The target is the Gll1955 protein from Gloeobacter.

Target sequence: MNAPPYSLAAKELANAEALQELIISLLVESLEEEQIDPEDIDLRQPLGSYGLSSVQALVLLGKLEKQVGFALSPTVLWNYPTIQALAGWLVEEIEAAAHRQEI

Starting nanobody, numbered sequentially along the chain: QVQLVESGGGLVQAGGTLKLSCAASGSISSILVMAWYRQAPGKQRELVASILGDSVTNYADSVKGRFTISKDNAENTLYLRMNSLKPEDTAVYYCKAFTIPLRDGADYWGQGTQVTVSS

In silico complex, binder last:
Amino acid sequence: MNAPPYSLAAKELANAEALQELIISLLVESLEEEQIDPEDIDLRQPLGSYGLSSVQALVLLGKLEKQVGFALSPTVLWNYPTIQALAGWLVEEIEAAAHRQEI
Amino acid sequence: QVQLVESGGGLVQAGGTLKLSCAASGSISSILVMAWYRQAPGKQRELVASILGDSVTNYADSVKGRFTISKDNAENTLYLRMNSLKPEDTAVYYCKAFTIPLRDGADYWGQGTQVTVSS
């Protein structure tokens, strides 16, 4: 039995909810000194409102880039400043990249 | 390109434990998703567990609470720890990587590792 098409697997395994959870884990890690409960994180609140310094934000972006496996411009955090918006954008980028591989 | 080799299978009694390994020939730290699949004789290949990035795991309902997926980026190895094994877990287990962009070998299945659970 052949594996499902690559774009279908990417869509099912790297969906918005999973990517939100990934970003939450990185945010909590970045704010370890604050001891933030992941359950208290609001997906619709701007990342900057959690008190991330510019350096912490760039480190978070670098970790995210490493884990998703493609480059992320620093402007992404400016354009998609909430966990919900960032995850939504990532889903679309991953799906587009996966579709290009199949075509 | 990333090549994956599964090991750690064997014969075990029901209720037993096994730990499967998937050794990679290259770095796994930048792989979007890694997963374990299994295929029993005469059955369709099914997803067992997946890990997105380094932390976000998902499991098939039939293995939740019994199996644990993990990866070790320093050792370039994906693991599946299987507890409370049942005869219905008997299958060939396969490791797979999903990368962006697709690397040579990413769509190929390896030989797998046989897990046999006796009653």

All structures and effects described here are model predictions, and none has been tested experimentally.

Step 1. In the binder's CDR3, T99 hydrogen-bonds through its backbone to target Y6. Would you expect T99→L to help the binder engage the target?

Result: No, it should hinder engagement greatly. L99 only grazes Y6, and the hydrogen bond is gone. Since that bond came from the backbone, leucine probably acts indirectly, by changing how the loop sits. The starting sequence remains the working design.

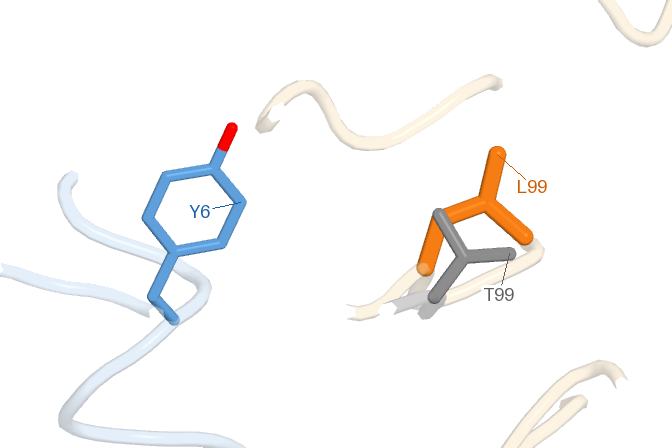
T99→L beside target Y6, with the old side chain in gray, the new one in orange and target residues in blue. Dashes in these pictures mark polar contacts in a single prediction; only those that persist from model to model count as bonds in the text.

Step 2. Binder G53, in CDR2, lightly brushes target Q67. Where does G53→I stand relative to the working design?

Result: Far behind in predicted binding, with no reliable pose. Glycine takes little room and permits unusual backbone angles, and branched isoleucine may be ruled out on either ground.

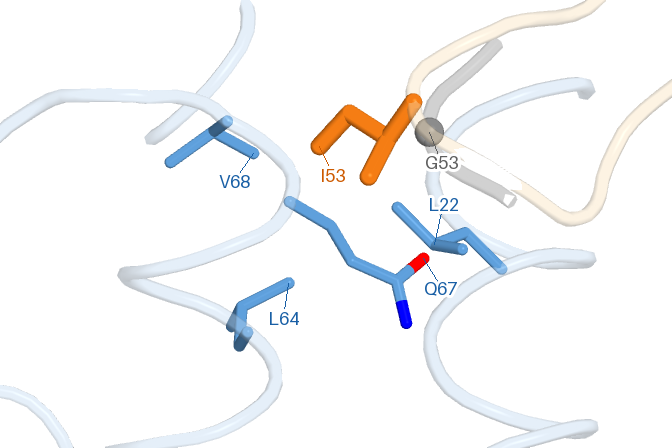
G53→I overlaid on the earlier pose, near target L22, L64, Q67 and V68.

Step 3. Binder I100, in CDR3, rests against target Y6, F70, A97 and A98. What does I100→M do to binding?

Result: It strengthens predicted binding and enters the working design. The pose shifts, placing M100 against target F70, I94 and A97. Binder R103 and G105 gain backbone hydrogen bonds to target R100 and A97, respectively, and binder L47 reaches target L13, while binder L32 and F98 lose some packing. Flexible methionine may let CDR3 settle against the target's C-terminal helix.

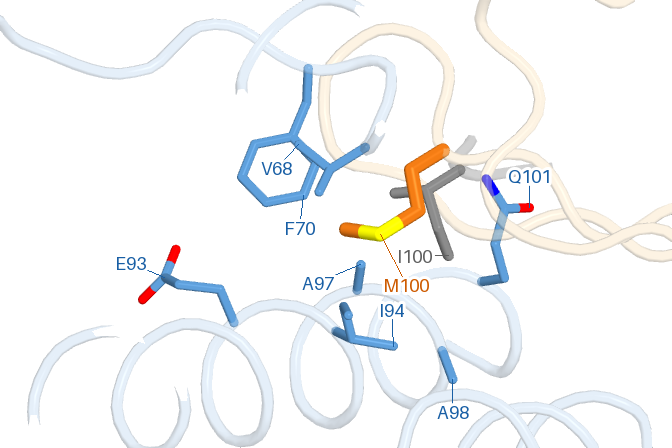
I100→M among target F70, I94, A97 and A98.

Step 4. Binder D104, in CDR3, forms a salt bridge with target R100. Does D104→I impair binding?

Result: Yes, predicted binding is severely impaired, and no dependable pose emerges. Isoleucine cannot pair with arginine's charge, and in this sequence nothing seems to make up for the lost bridge.

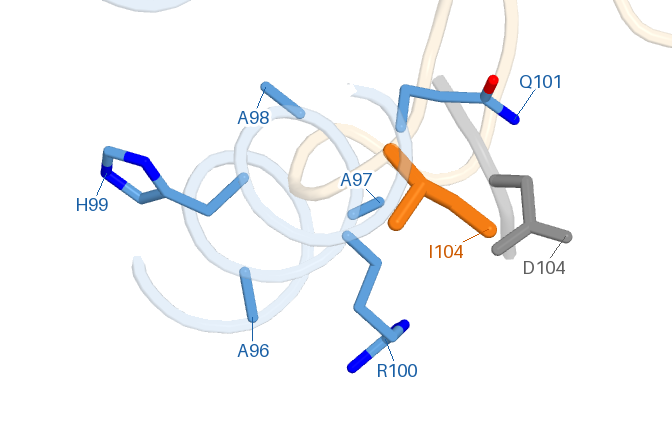
D104→I overlaid on the earlier pose, near target A97, R100 and Q101.

Step 5. Binder R103, in CDR3, lies against target F70, forms a salt bridge with E93 and hydrogen-bonds to the backbone of A71. Its own backbone bonds to target R100. Would you expect R103→G to help?

Result: No, it should hinder engagement badly, and the binder cannot be placed with confidence. Arginine offers a long stem for packing and a charged tip for polar partners. Glycine removes both and may also loosen the loop.

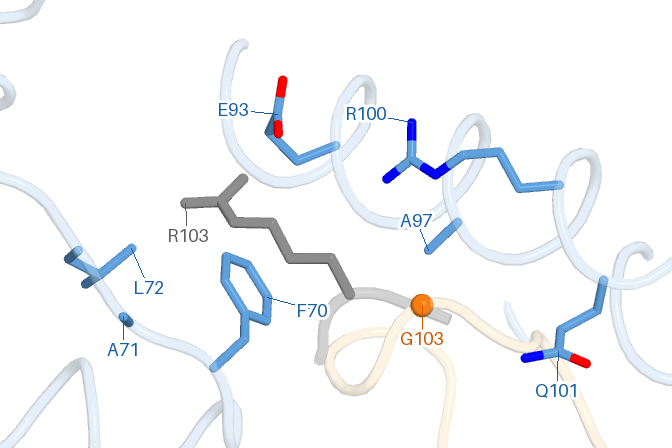
R103→G overlaid on the earlier pose, near target F70, A71, E93 and R100.

Step 6. Binder S55, in CDR2, skims target L22, S25 and Q67. In CDR3, R103 holds target F70, A71, E93 and R100, while D107 leans on target Y6 and bonds to its backbone. Where does S55→T/R103→Y/D107→W stand against the working design?

Result: Far behind in predicted binding. T55 hydrogen-bonds to target S25, and W107 spreads across target A3, P4, P5 and Y6. However, Y103 keeps only a slight touch on F70, and binder G105 loses its bond to target A97. Given step 5, losing arginine is a plausible cause, though the mutations are not tested separately.

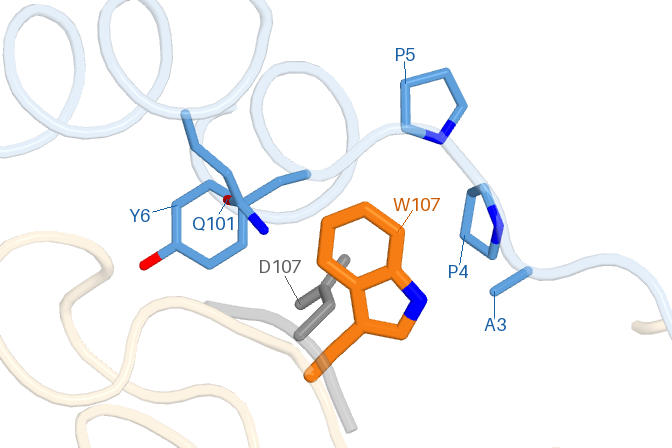
D107→W beside target A3, P4, P5 and Y6.

Step 7. Binder S55 grazes target L22, S25 and Q67, binder M100 sits against target F70, I94 and A97, and binder D104 pairs with target R100. What does S55→V/M100→I/D104→I do to binding?

Result: It strengthens predicted binding, and all three mutations join the working design. V55 packs against target L22, the restored I100 keeps methionine's partners, and I104 lies against target R100. Binder D107 gains a hydrogen bond to target Q101, while it and binder F98 leave target Y6.

Valine plausibly suits the nonpolar L22, and isoleucine can cover arginine's hydrocarbon stem, but no single mutation can take the credit. D104→I alone does very poorly in step 4, so its effect appears to depend on the accompanying changes.

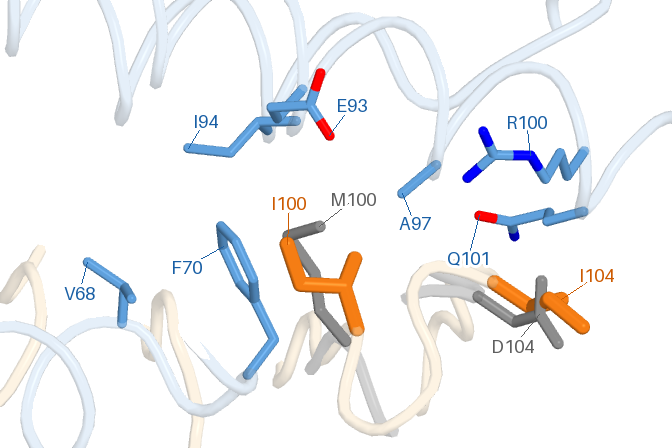
M100→I/D104→I near target F70, I94, A97 and R100.

Step 8. Binder S50, in CDR2, sits against target L13. Does S50→E impair binding?

Result: Yes, heavily in the prediction, which yields no trustworthy pose. Glutamate would probably crowd the site and bury a charge beside a leucine that cannot offset it.

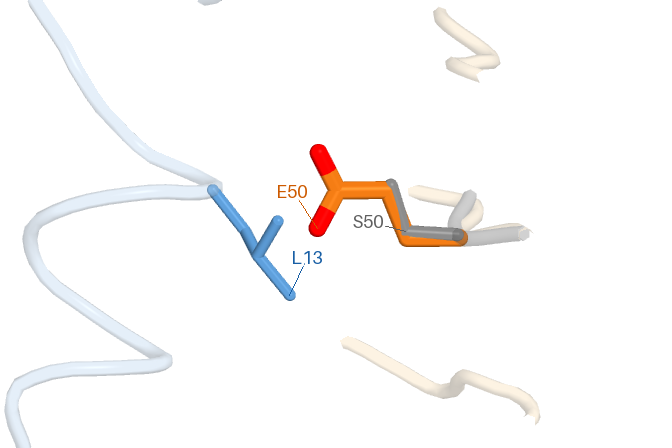
S50→E overlaid on the earlier pose, beside target L13.

Step 9. Binder G105, in CDR3, shares a backbone-to-backbone hydrogen bond with target A97. Would you expect G105→Q to help?

Result: No, it should hinder engagement. Q105 makes no lasting contact, and binder R103 lets go of target F70 and A71. Binder F98 trades target A98 for Y6, A9 and L13. The polar amide seems to find no partner here, leaving the disturbance to the loop uncompensated.

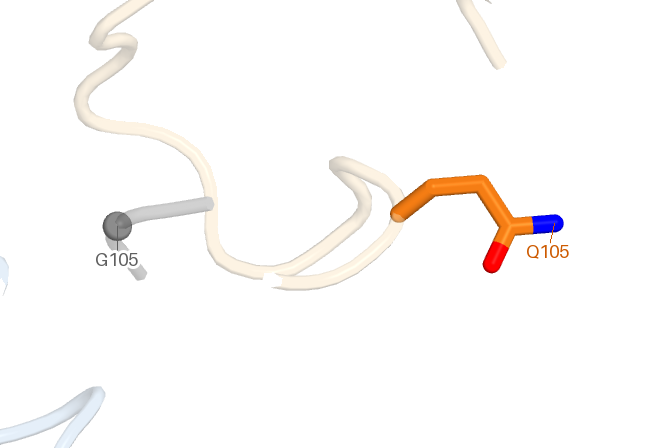
G105→Q with the old binder overlaid on the new pose and no target residue close enough to draw.

Step 10. Binder G53 makes only glancing contact with target Q67. Where does G53→Q stand relative to the working design?

Result: Far behind in predicted binding, without a credible pose. A flexible polar residue meets the same fate as isoleucine in step 2, suggesting that this turn needs glycine's small size or backbone freedom.

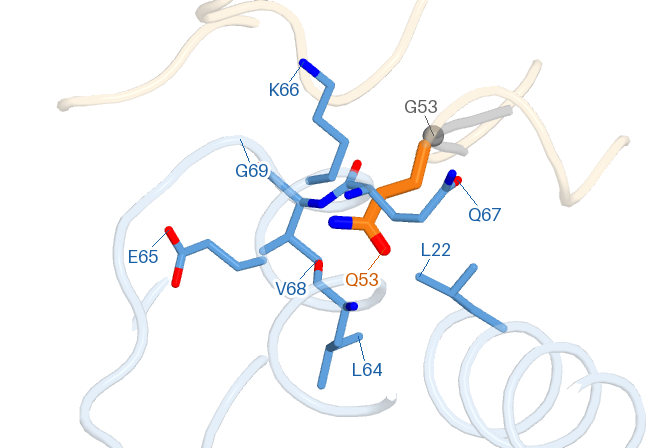
G53→Q overlaid on the earlier pose, near target L22 and L64 through G69.

Step 11. Binder I104 rests against target R100. What does I104→S do to binding?

Result: It sharply weakens predicted binding. S104 has no consistent partner and the pose moves, separating binder L52, F98 and R103 from target L22, A98 and F70, respectively. Serine probably offers R100 too little, having neither aspartate's charge nor isoleucine's nonpolar surface.

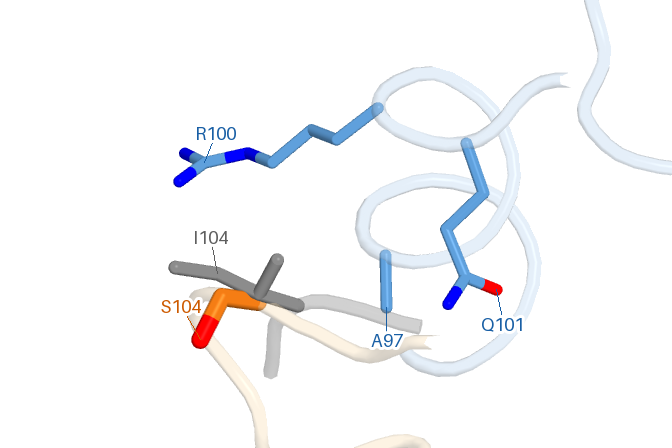
I104→S near target A97, R100 and Q101.

Step 12. Binder F98, in CDR3, nestles against target S7, A10 and A98. Does F98→L impair binding?

Result: Yes, predicted binding suffers greatly, and the pose becomes uncertain. Leucine is also hydrophobic, so the likely loss is the ring's breadth and reach, which let it touch both ends of the target chain.

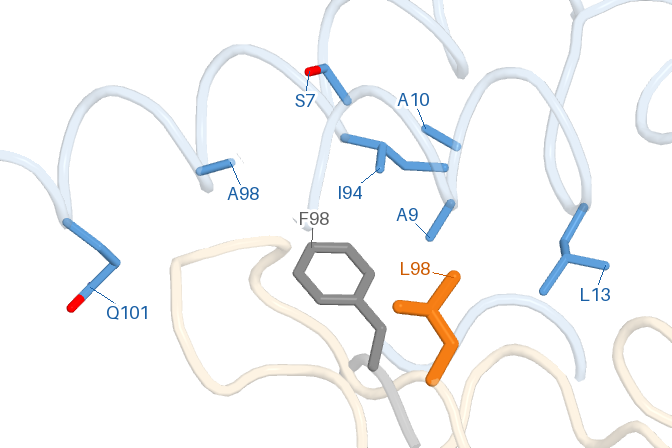
F98→L among target S7, A9, A10, L13 and A98.

Step 13. Binder R103 engages target F70, A71, E93 and R100 through packing, hydrogen bonds and a salt bridge. Would you expect R103→S to help?

Result: No, it should be a major hindrance. S103 holds no stable contact, and its neighbors I104 and G105 lose their grip on target R100 and A97. Arginine appears to secure this whole stretch of CDR3, and serine is too short to reach its partners.

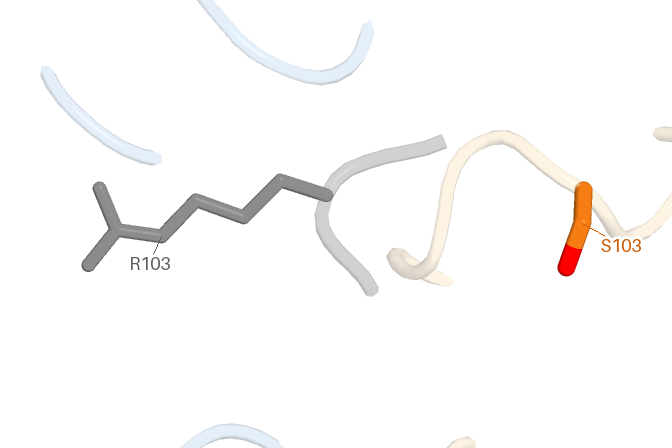
R103→S with the old binder overlaid on the new pose and no target residue close enough to draw.

Step 14. Binder I100 fits against target F70, I94 and A97. Where does I100→W stand against the working design?

Result: Far behind in predicted binding, with no well-defined pose. This hydrophobic site accommodates isoleucine and methionine, but tryptophan's rigid double ring is probably too large.

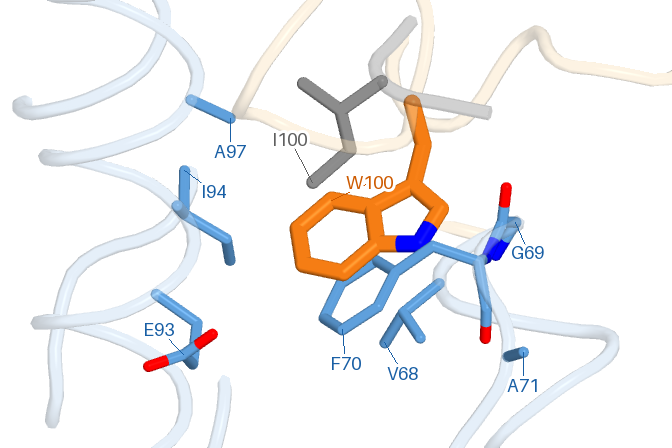
I100→W overlaid on the earlier pose, near target V68, F70, I94 and A97.

Step 15. Binder L52, in CDR2, covers target A14, A18, L19 and L22. In CDR3, R103 holds target F70, A71, E93 and R100, and A106 just brushes target Q101. What does L52→N/R103→K/A106→V do to binding?

Result: It weakens predicted binding drastically, leaving no reliable pose. Asparagine brings a polar group to a nonpolar patch, lysine keeps arginine's charge but not its broad hydrogen-bonding tip, and valine adds bulk to the loop. Any of these could be responsible.

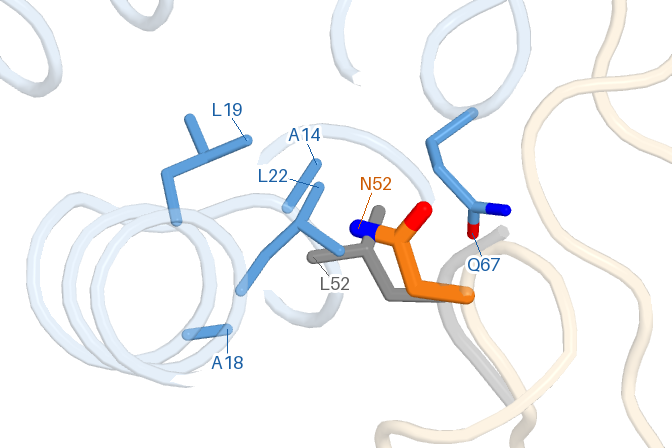
L52→N overlaid on the earlier pose, near target A14, A18, L19 and L22.

Step 16. Binder S29, in CDR1, has only a faint contact with target K66. Does S29→N impair binding?

Result: Yes, predicted binding is badly impaired. N29 grazes target G69 instead, and binder L52, R103 and D107 lose contacts with target L22, A71 and Q101, respectively. The slight contacts at position 29 do not explain so large an effect.

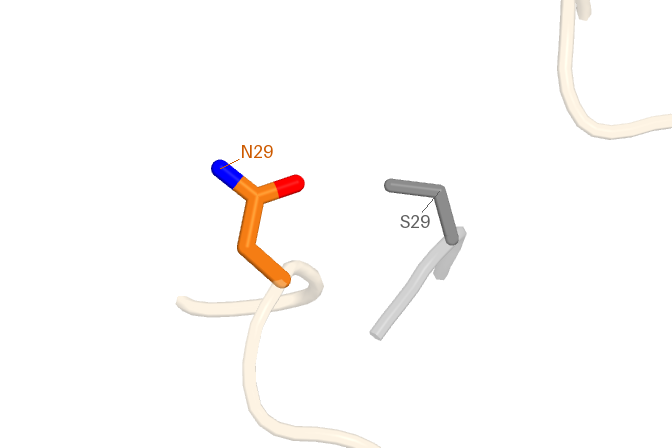
S29→N with the old binder overlaid on the new pose and no target residue close enough to draw.

Step 17. Binder G105 meets target A97 through a hydrogen bond between their backbones. Would you expect G105→M to help?

Result: Yes, it should help, and it becomes part of the working design. M105 keeps that bond, adds one from its backbone to target Q101, and packs against target A10, A98 and Q101. Binder F98 exchanges target A98 for L13, binder I100 gains target G69, and binder L47 leaves target L13.

Glutamine, in step 9, is similar in length, so the difference probably lies in polarity. Methionine's nonpolar chain suits a space lined by alanines.

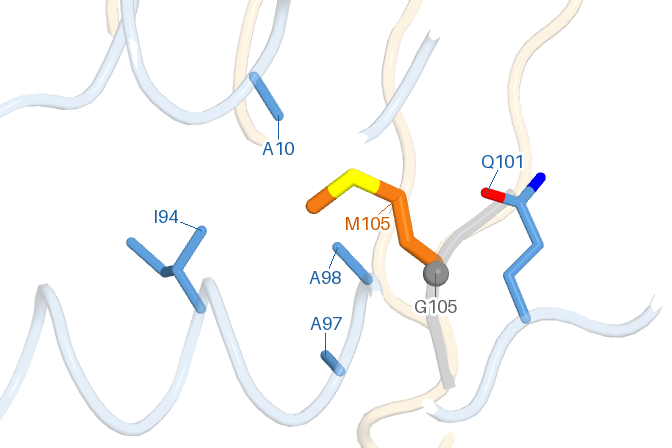
G105→M among target A10, A97, A98 and Q101.

Step 18. Binder L32, in CDR1, lies against target V68 and I94. Where does L32→F stand relative to the working design?

Result: Behind it in predicted binding. F32 keeps both partners and adds target A14, so the contacts alone do not account for the drop. The rigid ring may simply fit less comfortably than leucine.

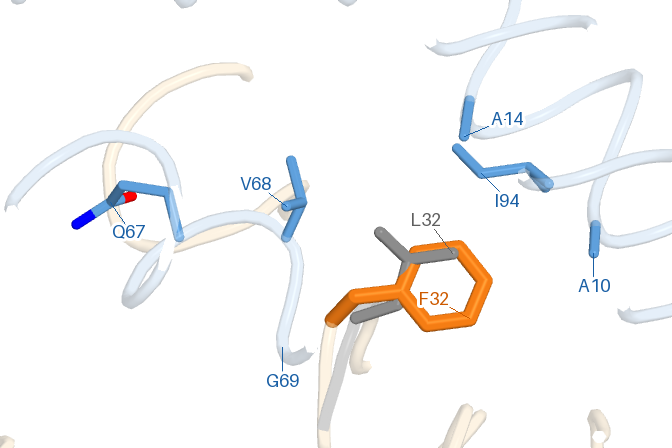
L32→F near target A14, V68 and I94.

Step 19. Binder I31, in CDR1, lightly touches target Q67, V68 and G69. What does I31→L do to binding?

Result: It greatly weakens predicted binding. L31 grazes only Q67. Binder L52, I100 and M105 lose target A14, G69 and A10, respectively, although binder L47 regains target L13. Isoleucine's branch close to the backbone may help shape CDR1 and support neighboring loops.

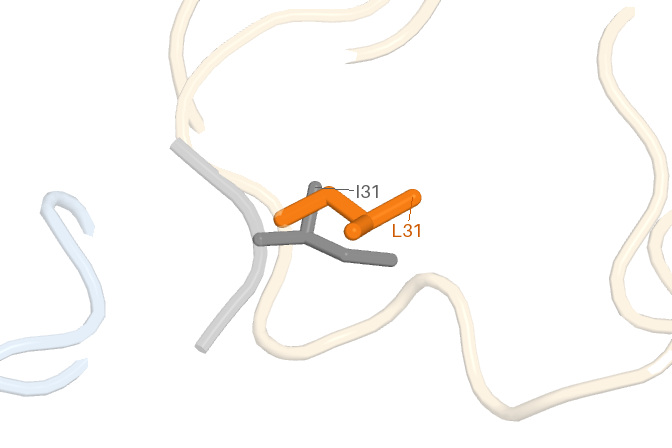
I31→L, with no target residue close enough to draw.

The best design overall is the one from step 17, which carries S55→V/D104→I/G105→M relative to the start. It is predicted to bind far better than the starting nanobody, with a confidently modelled interface.

Final sequence: QVQLVESGGGLVQAGGTLKLSCAASGSISSILVMAWYRQAPGKQRELVASILGDVVTNYADSVKGRFTISKDNAENTLYLRMNSLKPEDTAVYYCKAFTIPLRIMADYWGQGTQVTVSS

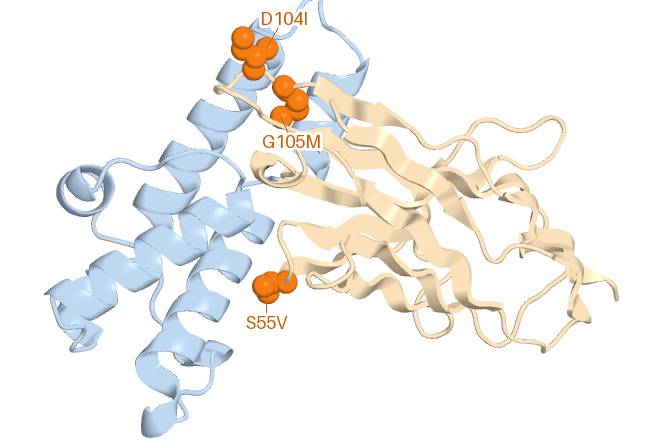
The whole final complex, with the target in pale blue, the binder in pale orange and side chains that differ from the start as orange spheres.

The predictions favor a binder that covers this target's helices with well-fitted nonpolar side chains. Binder L52, V55 and V56 cover the patch around target A18 and L22, while V33 and the small S50 meet target L13. Binder L32 and I100 take the region around target V68, F70 and I94, where medium-sized, nonaromatic residues do better than rings. Near target A10, the preference is for phenylalanine at binder position 98 and methionine at 105.

The main polar anchor is binder R103, which reaches target E93 and the A71 backbone while lying against F70. Hydrogen bonds from binder D54 to target Q67, and from the CDR3 backbone to target A97, R100 and Q101, complete the interface. Isoleucine at binder position 104 suits target R100, but is favored only alongside the other changes of step 7.

The predictions argue against replacing binder R103 or G53, placing glutamate at 50, or using serine at 104 or glutamine at 105. They also favor keeping binder S29, I31 and T99, where little direct contact does not mean freedom to change.